Side-chain choices in a minibinder against a universal stress protein

How does a small protein hold on to a surface that mixes exposed backbone, oily side chains and charges? Water has to be displaced, and any polar group that gets buried needs a new partner. That is the problem posed by this site on a universal stress protein from Actinomycetes, where strands lie beside helices.

Target sequence: MAVVVGFIPTPVGFDALDTARAQAESRGGPLIVLNVVHSNDEDDPRHASDGDLDAAADRLRGSAVRVDIRQETSDEDISDVLLDTVEKEKAELLVIGLRRERDVARHLLGITPQKLLLSAPCDVLVV

Starting binder, 74 residues: GYIVFILKIPTNKGIVVAIVLEVIRGDKPETLFKKMTLEKAEEVKKQLLDMIKKKGEYTEEELKKKLKDIVLNN

Predicted structure:
Amino acid sequence: MAVVVGFIPTPVGFDALDTARAQAESRGGPLIVLNVVHSNDEDDPRHASDGDLDAAADRLRGSAVRVDIRQETSDEDISDVLLDTVEKEKAELLVIGLRRERDVARHLLGITPQKLLLSAPCDVLVV
Amino acid sequence: GYIVFILKIPTNKGIVVAIVLEVIRGDKPETLFKKMTLEKAEEVKKQLLDMIKKKGEYTEEELKKKLKDIVLNN
């Protein structure tokens, strides 16, 4: 069963890869790693460089399931690109990384996690 | 530590309900959300709390997996 992880090249983004891989391995995979590039914001730090994508691949080396690392350029909101991928891959789980600020349960006020929870046809795991 | 609660989000199509399981390991929390009916969420919450009462019977890794499995398999 597929797992989709939204990847950003930050420490929490790399931690989310580890969590998503473990989930994919327990479900029989594949793991779909998606980095979204907005066509109108070339300096967005959420965009992975080729080096960042190589680091993600290195981090996931030896996974027991198929790993598919993708970077997609889109004018759409990042949430919508993730949701489209979840639907196309029929994923059972969507994994996202958030900044290390506070316990999510106590401070779940962000618009993006709530939008993903409301719209996703699958479970959501926040790292 | 562990946090379990029921999240209710009002929408233009009614109220969306999710069970929330947060696992805290130092400064690296993981939070699992699963949408379900309120009645199912109450059943799952009870199962999670009952399992947490058994924490001494398991390693932390075993307990974390069991709690996640309770959410994911319901």

Every complex here is a predicted structure, and every effect on binding is computed from its interface rather than measured. Each variant makes one change to the reference, the best design so far, which at first is the starting binder.

Q: Binder F33, in the third strand, rests against target L108, L117 and V126 and forms a backbone hydrogen bond with V124. What does F33I do?

A: Computed binding goes down, and the variant cannot be placed on the target with confidence. A shorter, branched side chain probably fails to fill the space the ring occupies.

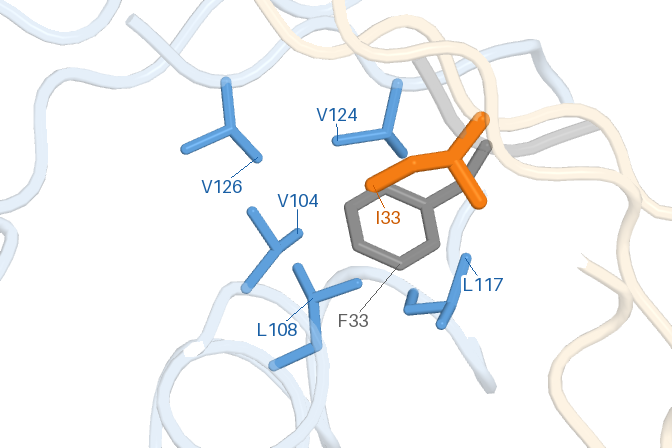
Binder change F33I, with the old side chain gray, the new one orange, and target V104, L108, L117, V124 and V126 blue. Here and below, any dashes link polar atoms that lie close in one sampled model; a bond that most other predictions lack is treated as absent in the text.

Q: Binder V16, in the second strand, touches target L118. How does V16M fare?

A: It comes out behind in the prediction. No reliable bound arrangement emerges, so one can only infer that the longer, more flexible methionine fits poorly here.

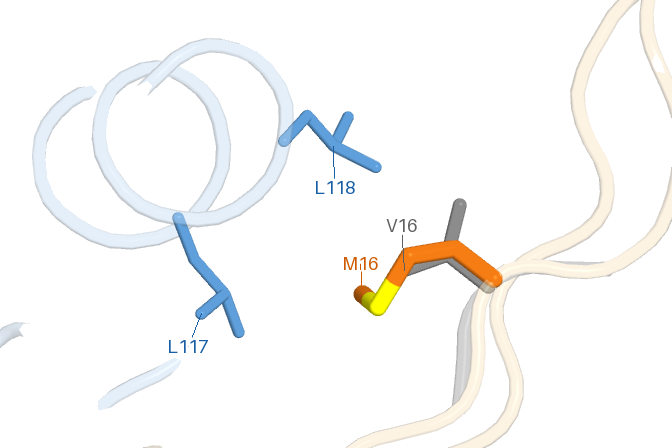
V16M beside target L117 and L118.

Q: Binder F5, in the first strand, lies against target A105. What follows from F5N?

A: The change is predicted to be harmless, and the reference stays. Asparagine has no lasting target contact. Elsewhere the binder loses packing against target V104 and L108, while its F33 picks up target P113. The A105 contact seems dispensable.

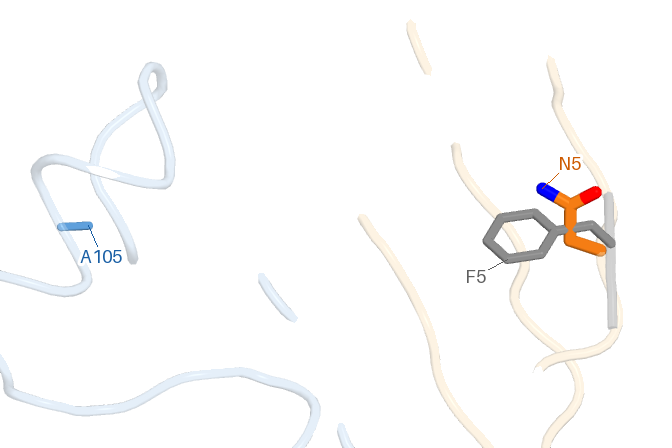
F5N with target A105.

Q: Binder E22, in the second strand, leans on target V104. What if E22K reverses its charge?

A: Predicted affinity is about the same. Lysine finds no steady partner, and again packing on target V104 and L108 gives way to contact with P113. The charge here appears to matter little.

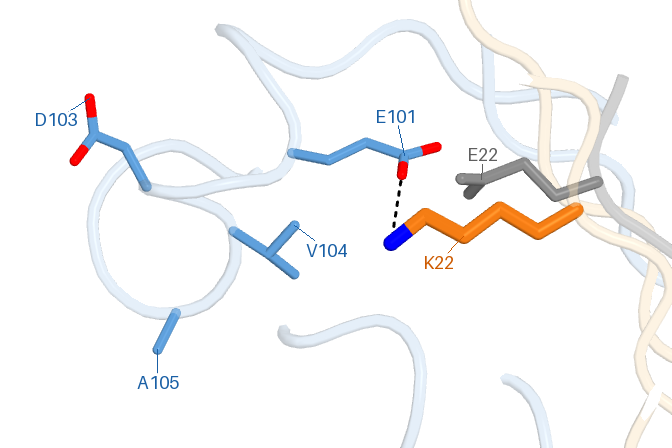
E22K near target E101, D103, V104 and A105.

Q: Binder K68, in the second helix, grazes target Q23. What does K68F do?

A: Computed binding goes up sharply, and this variant becomes the reference. The ring settles against target Q23 and L125. It likely covers nonpolar surface between a target helix and strand that a flexible, charged lysine leaves open.

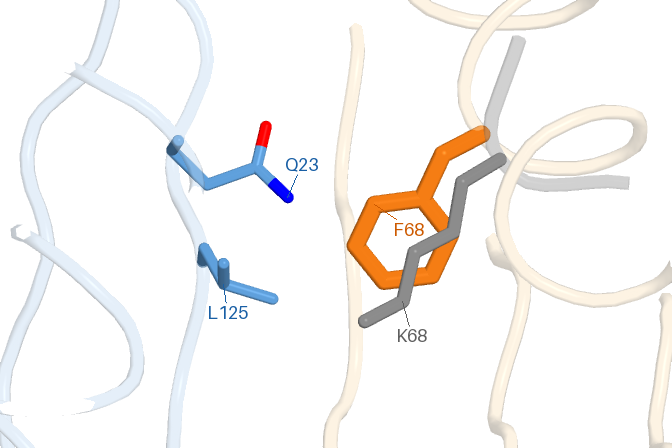
K68F with target Q23 and L125.

Q: Next along the helix, binder D69 has no consistent target contact. How does D69E compare?

A: The two are level by the score. Glutamate keeps the charge and, despite its extra reach, also fails to engage the target.

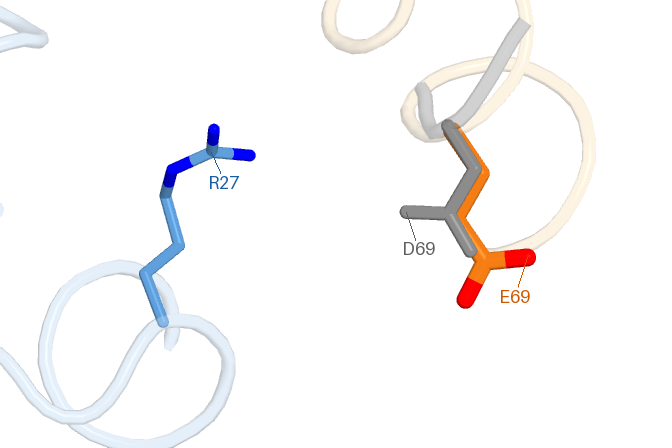
D69E near target R27.

Q: Binder T31, in the third strand, pairs its backbone with that of target V126. What comes of T31I?

A: Predicted affinity is far lower. Yet the backbone hydrogen bond survives and isoleucine adds packing against target L108, so the contacts do not explain the loss. The threonine hydroxyl or its smaller size may matter.

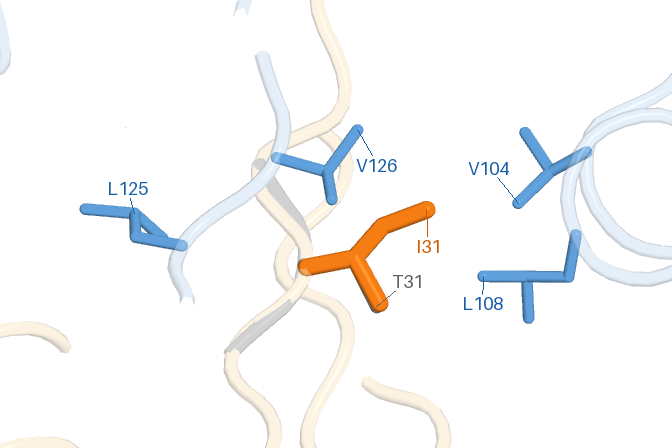
T31I among target V104, L108, L125 and V126.

Q: Binder K28, in a loop, sits against target D15. What is the effect of K28H?

A: Computed binding hardly moves. Histidine only brushes target D15, which suggests that close contact here contributes little.

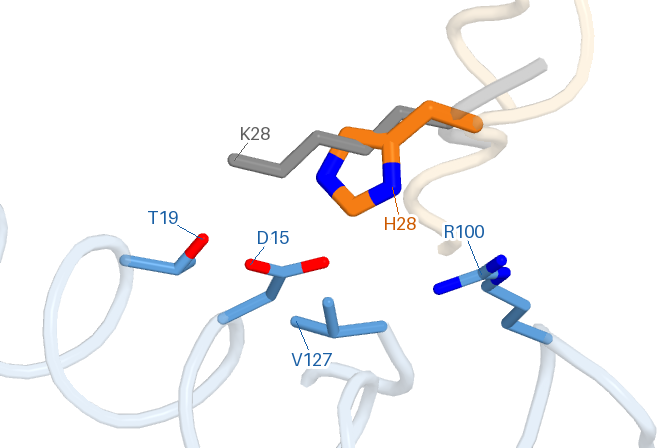
K28H with target D15, T19, R100 and V127.

Q: Binder E30, in the third strand, touches target T19 and hydrogen-bonds to it. How does E30S fare?

A: It is predicted to be harmful. The hydrogen bond disappears, leaving glancing contacts with target R100, L125, V126 and V127. Serine is probably too short to reach the helix bearing target T19.

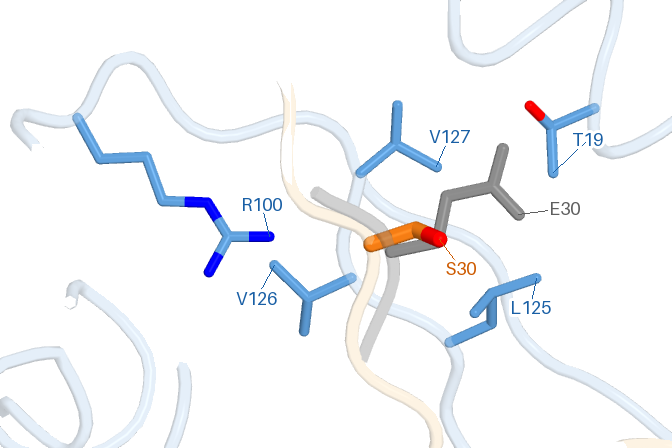
E30S with target T19, R100, L125, V126 and V127.

Q: Binder L72, in the second helix, rests on target D123. What happens with L72R?

A: Predicted affinity is higher, and L72R joins K68F in the reference. Arginine forms a salt bridge with target E92 and lies against target R27. That brings like charges close, but the bridge and packing apparently outweigh the repulsion.

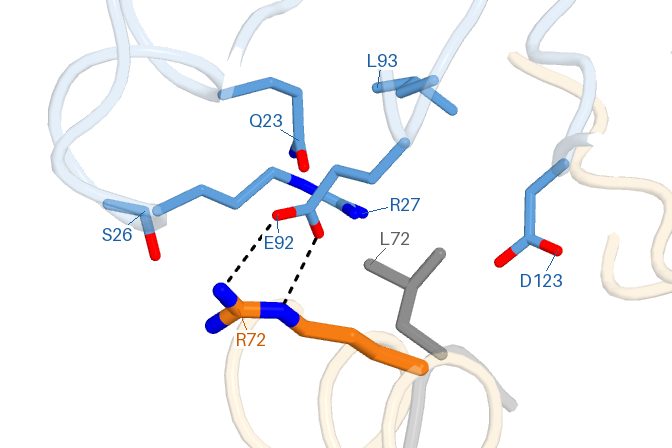
L72R among target Q23, S26, R27, E92, L93 and D123.

Q: Binder L32, in the third strand, nestles against target L125. What does L32F do?

A: It is inferior by the score. The ring meets target L93 and D123 instead of L125. Binder F33 gains packing on target V124, but binder P29 leaves target R100 and binder K65 loses its hydrogen bond to target S26. The extra bulk may nudge the interface out of its fit.

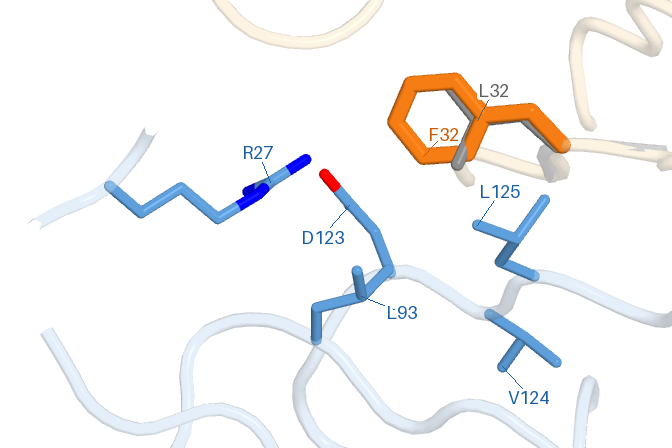
L32F with target R27, L93, D123, V124 and L125.

Q: Binder P29, in a loop, touches target R100. Where does P29R lead?

A: The prediction is essentially a tie, so proline stays. Arginine contacts target R100, with a backbone hydrogen bond, and makes a salt bridge with target D103. Binder L7 also reaches target L109, while the bond from binder K65 to target S26 goes. That loss, or giving up proline's rigidity, may cancel the gains.

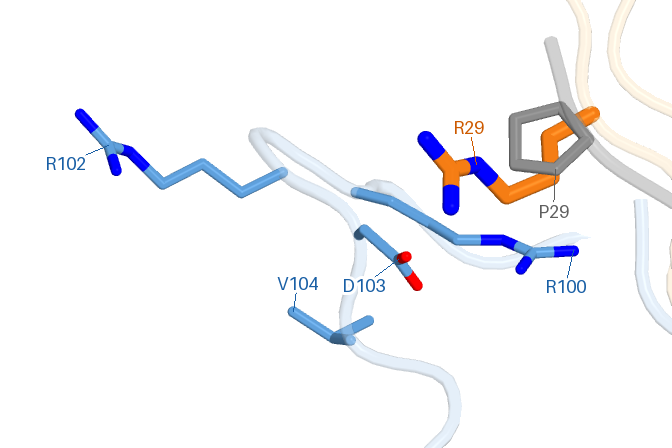
P29R beside target R100, R102, D103 and V104.

Q: Binder K34, in the third strand, lies alongside target D123. What about K34F?

A: Computed binding goes down steeply. The ring still touches target D123, and binder A18 gains contact with target L117, while binder K65 loses its bond to target S26. A likely cause is that a nonpolar ring shields the aspartate from water without balancing its charge.

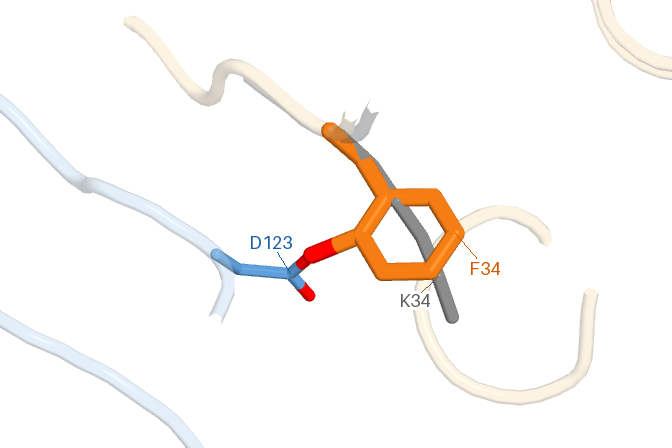
K34F with target D123.

Q: In the current reference, binder F33 contacts target L117 and V126 and pairs with the V124 backbone. What does F33Y do?

A: It is predicted to be harmless and is not carried forward. Tyrosine keeps those contacts and adds target P113, while binder P29 parts from target R100. Set beside F33I, this suggests that the position prefers an aromatic ring and has room for a hydroxyl.

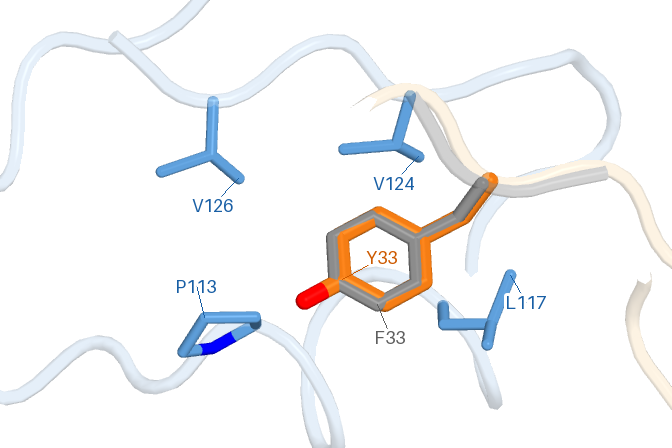
F33Y among target P113, L117, V124 and V126.

Q: Back at binder K34, against target D123, how does K34R compare?

A: Predicted affinity holds steady, and lysine remains. Arginine makes a salt bridge with target D123, although binder T11 and P29 lose touch with target L118 and R100, respectively. Taken with K34F, this points to positive charge as the useful feature.

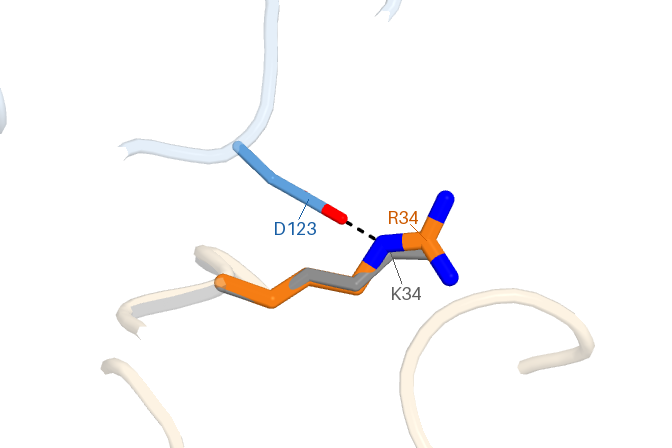
K34R with target D123.

Q: Binder E30 still touches and hydrogen-bonds to target T19. What follows from E30Q?

A: The variant comes out even in the prediction, and glutamate stays. Glutamine preserves the hydrogen bond that serine loses, so reach and a polar tip seem more important than charge.

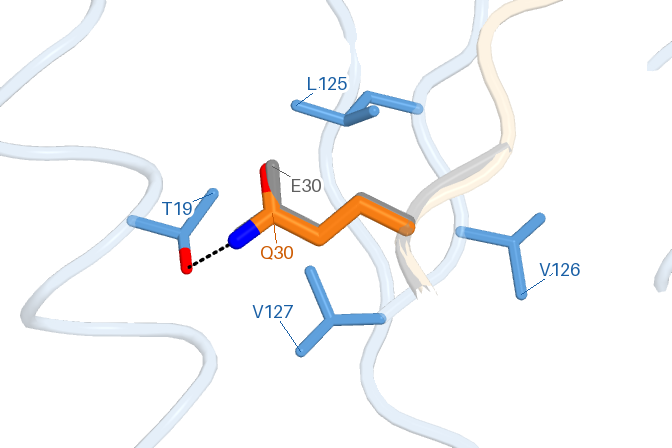
E30Q with target T19, L125, V126 and V127.

Q: Binder L32 sits against target L125. What is the effect of L32E?

A: It falls far behind in the prediction, with no trustworthy placement on the target. Burying a carboxylate against leucine is probably costly. Together with L32F, this suggests that both size and nonpolar character count.

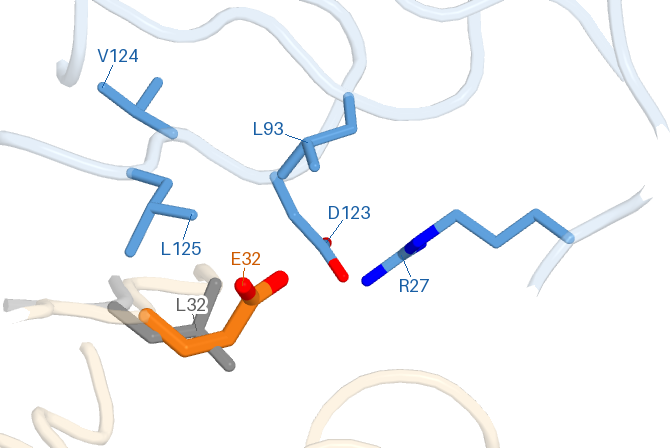
L32E laid onto the reference's pose, with target R27, L93, D123, V124 and L125.

The best design overall carries K68F and L72R. Its interface is modelled with confidence, and its predicted affinity is far higher than that of the starting binder.

Final sequence: GYIVFILKIPTNKGIVVAIVLEVIRGDKPETLFKKMTLEKAEEVKKQLLDMIKKKGEYTEEELKKKLFDIVRNN

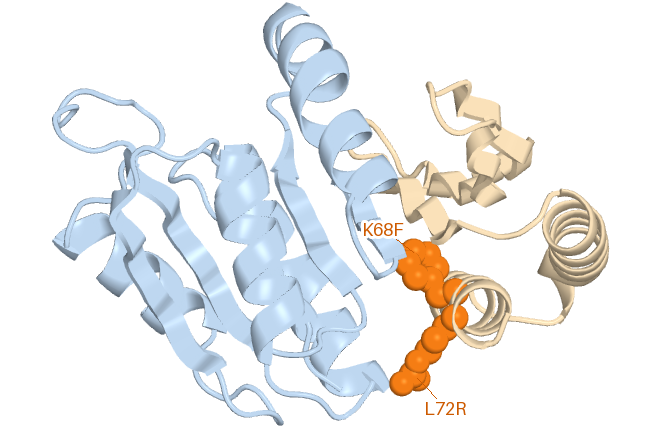
The whole final complex, with the target pale blue, the binder pale orange and the changed side chains, F68 and R72, as orange spheres.

What, then, does this target want? The predictions favor a binder strand that pairs with the target's own, through backbone hydrogen bonds from binder T31 and F33 to target V126 and V124. Along that strand they favor a long polar side chain at 30 to reach target T19, threonine at 31, leucine at 32 against target L125, an aromatic ring at 33 over target L117 and V126, and a positive charge at 34 beside target D123. Nearby, compact binder V16 suits target L118. Binder I9 and T11 also touch that leucine, and binder K35 hydrogen-bonds to the backbone of target L117, L118 and A120, though no variant tests these positions.

On the binder's second helix, the predictions favor phenylalanine at 68 against target Q23 and L125, and arginine at 72 within reach of target E92. They are indifferent to the changes tried at binder positions 5, 22, 28, 29 and 69. They advise against methionine at 16, serine at 30, isoleucine at 31 or 33, a ring or an acid at 32, and a nonpolar ring in place of the charge at 34.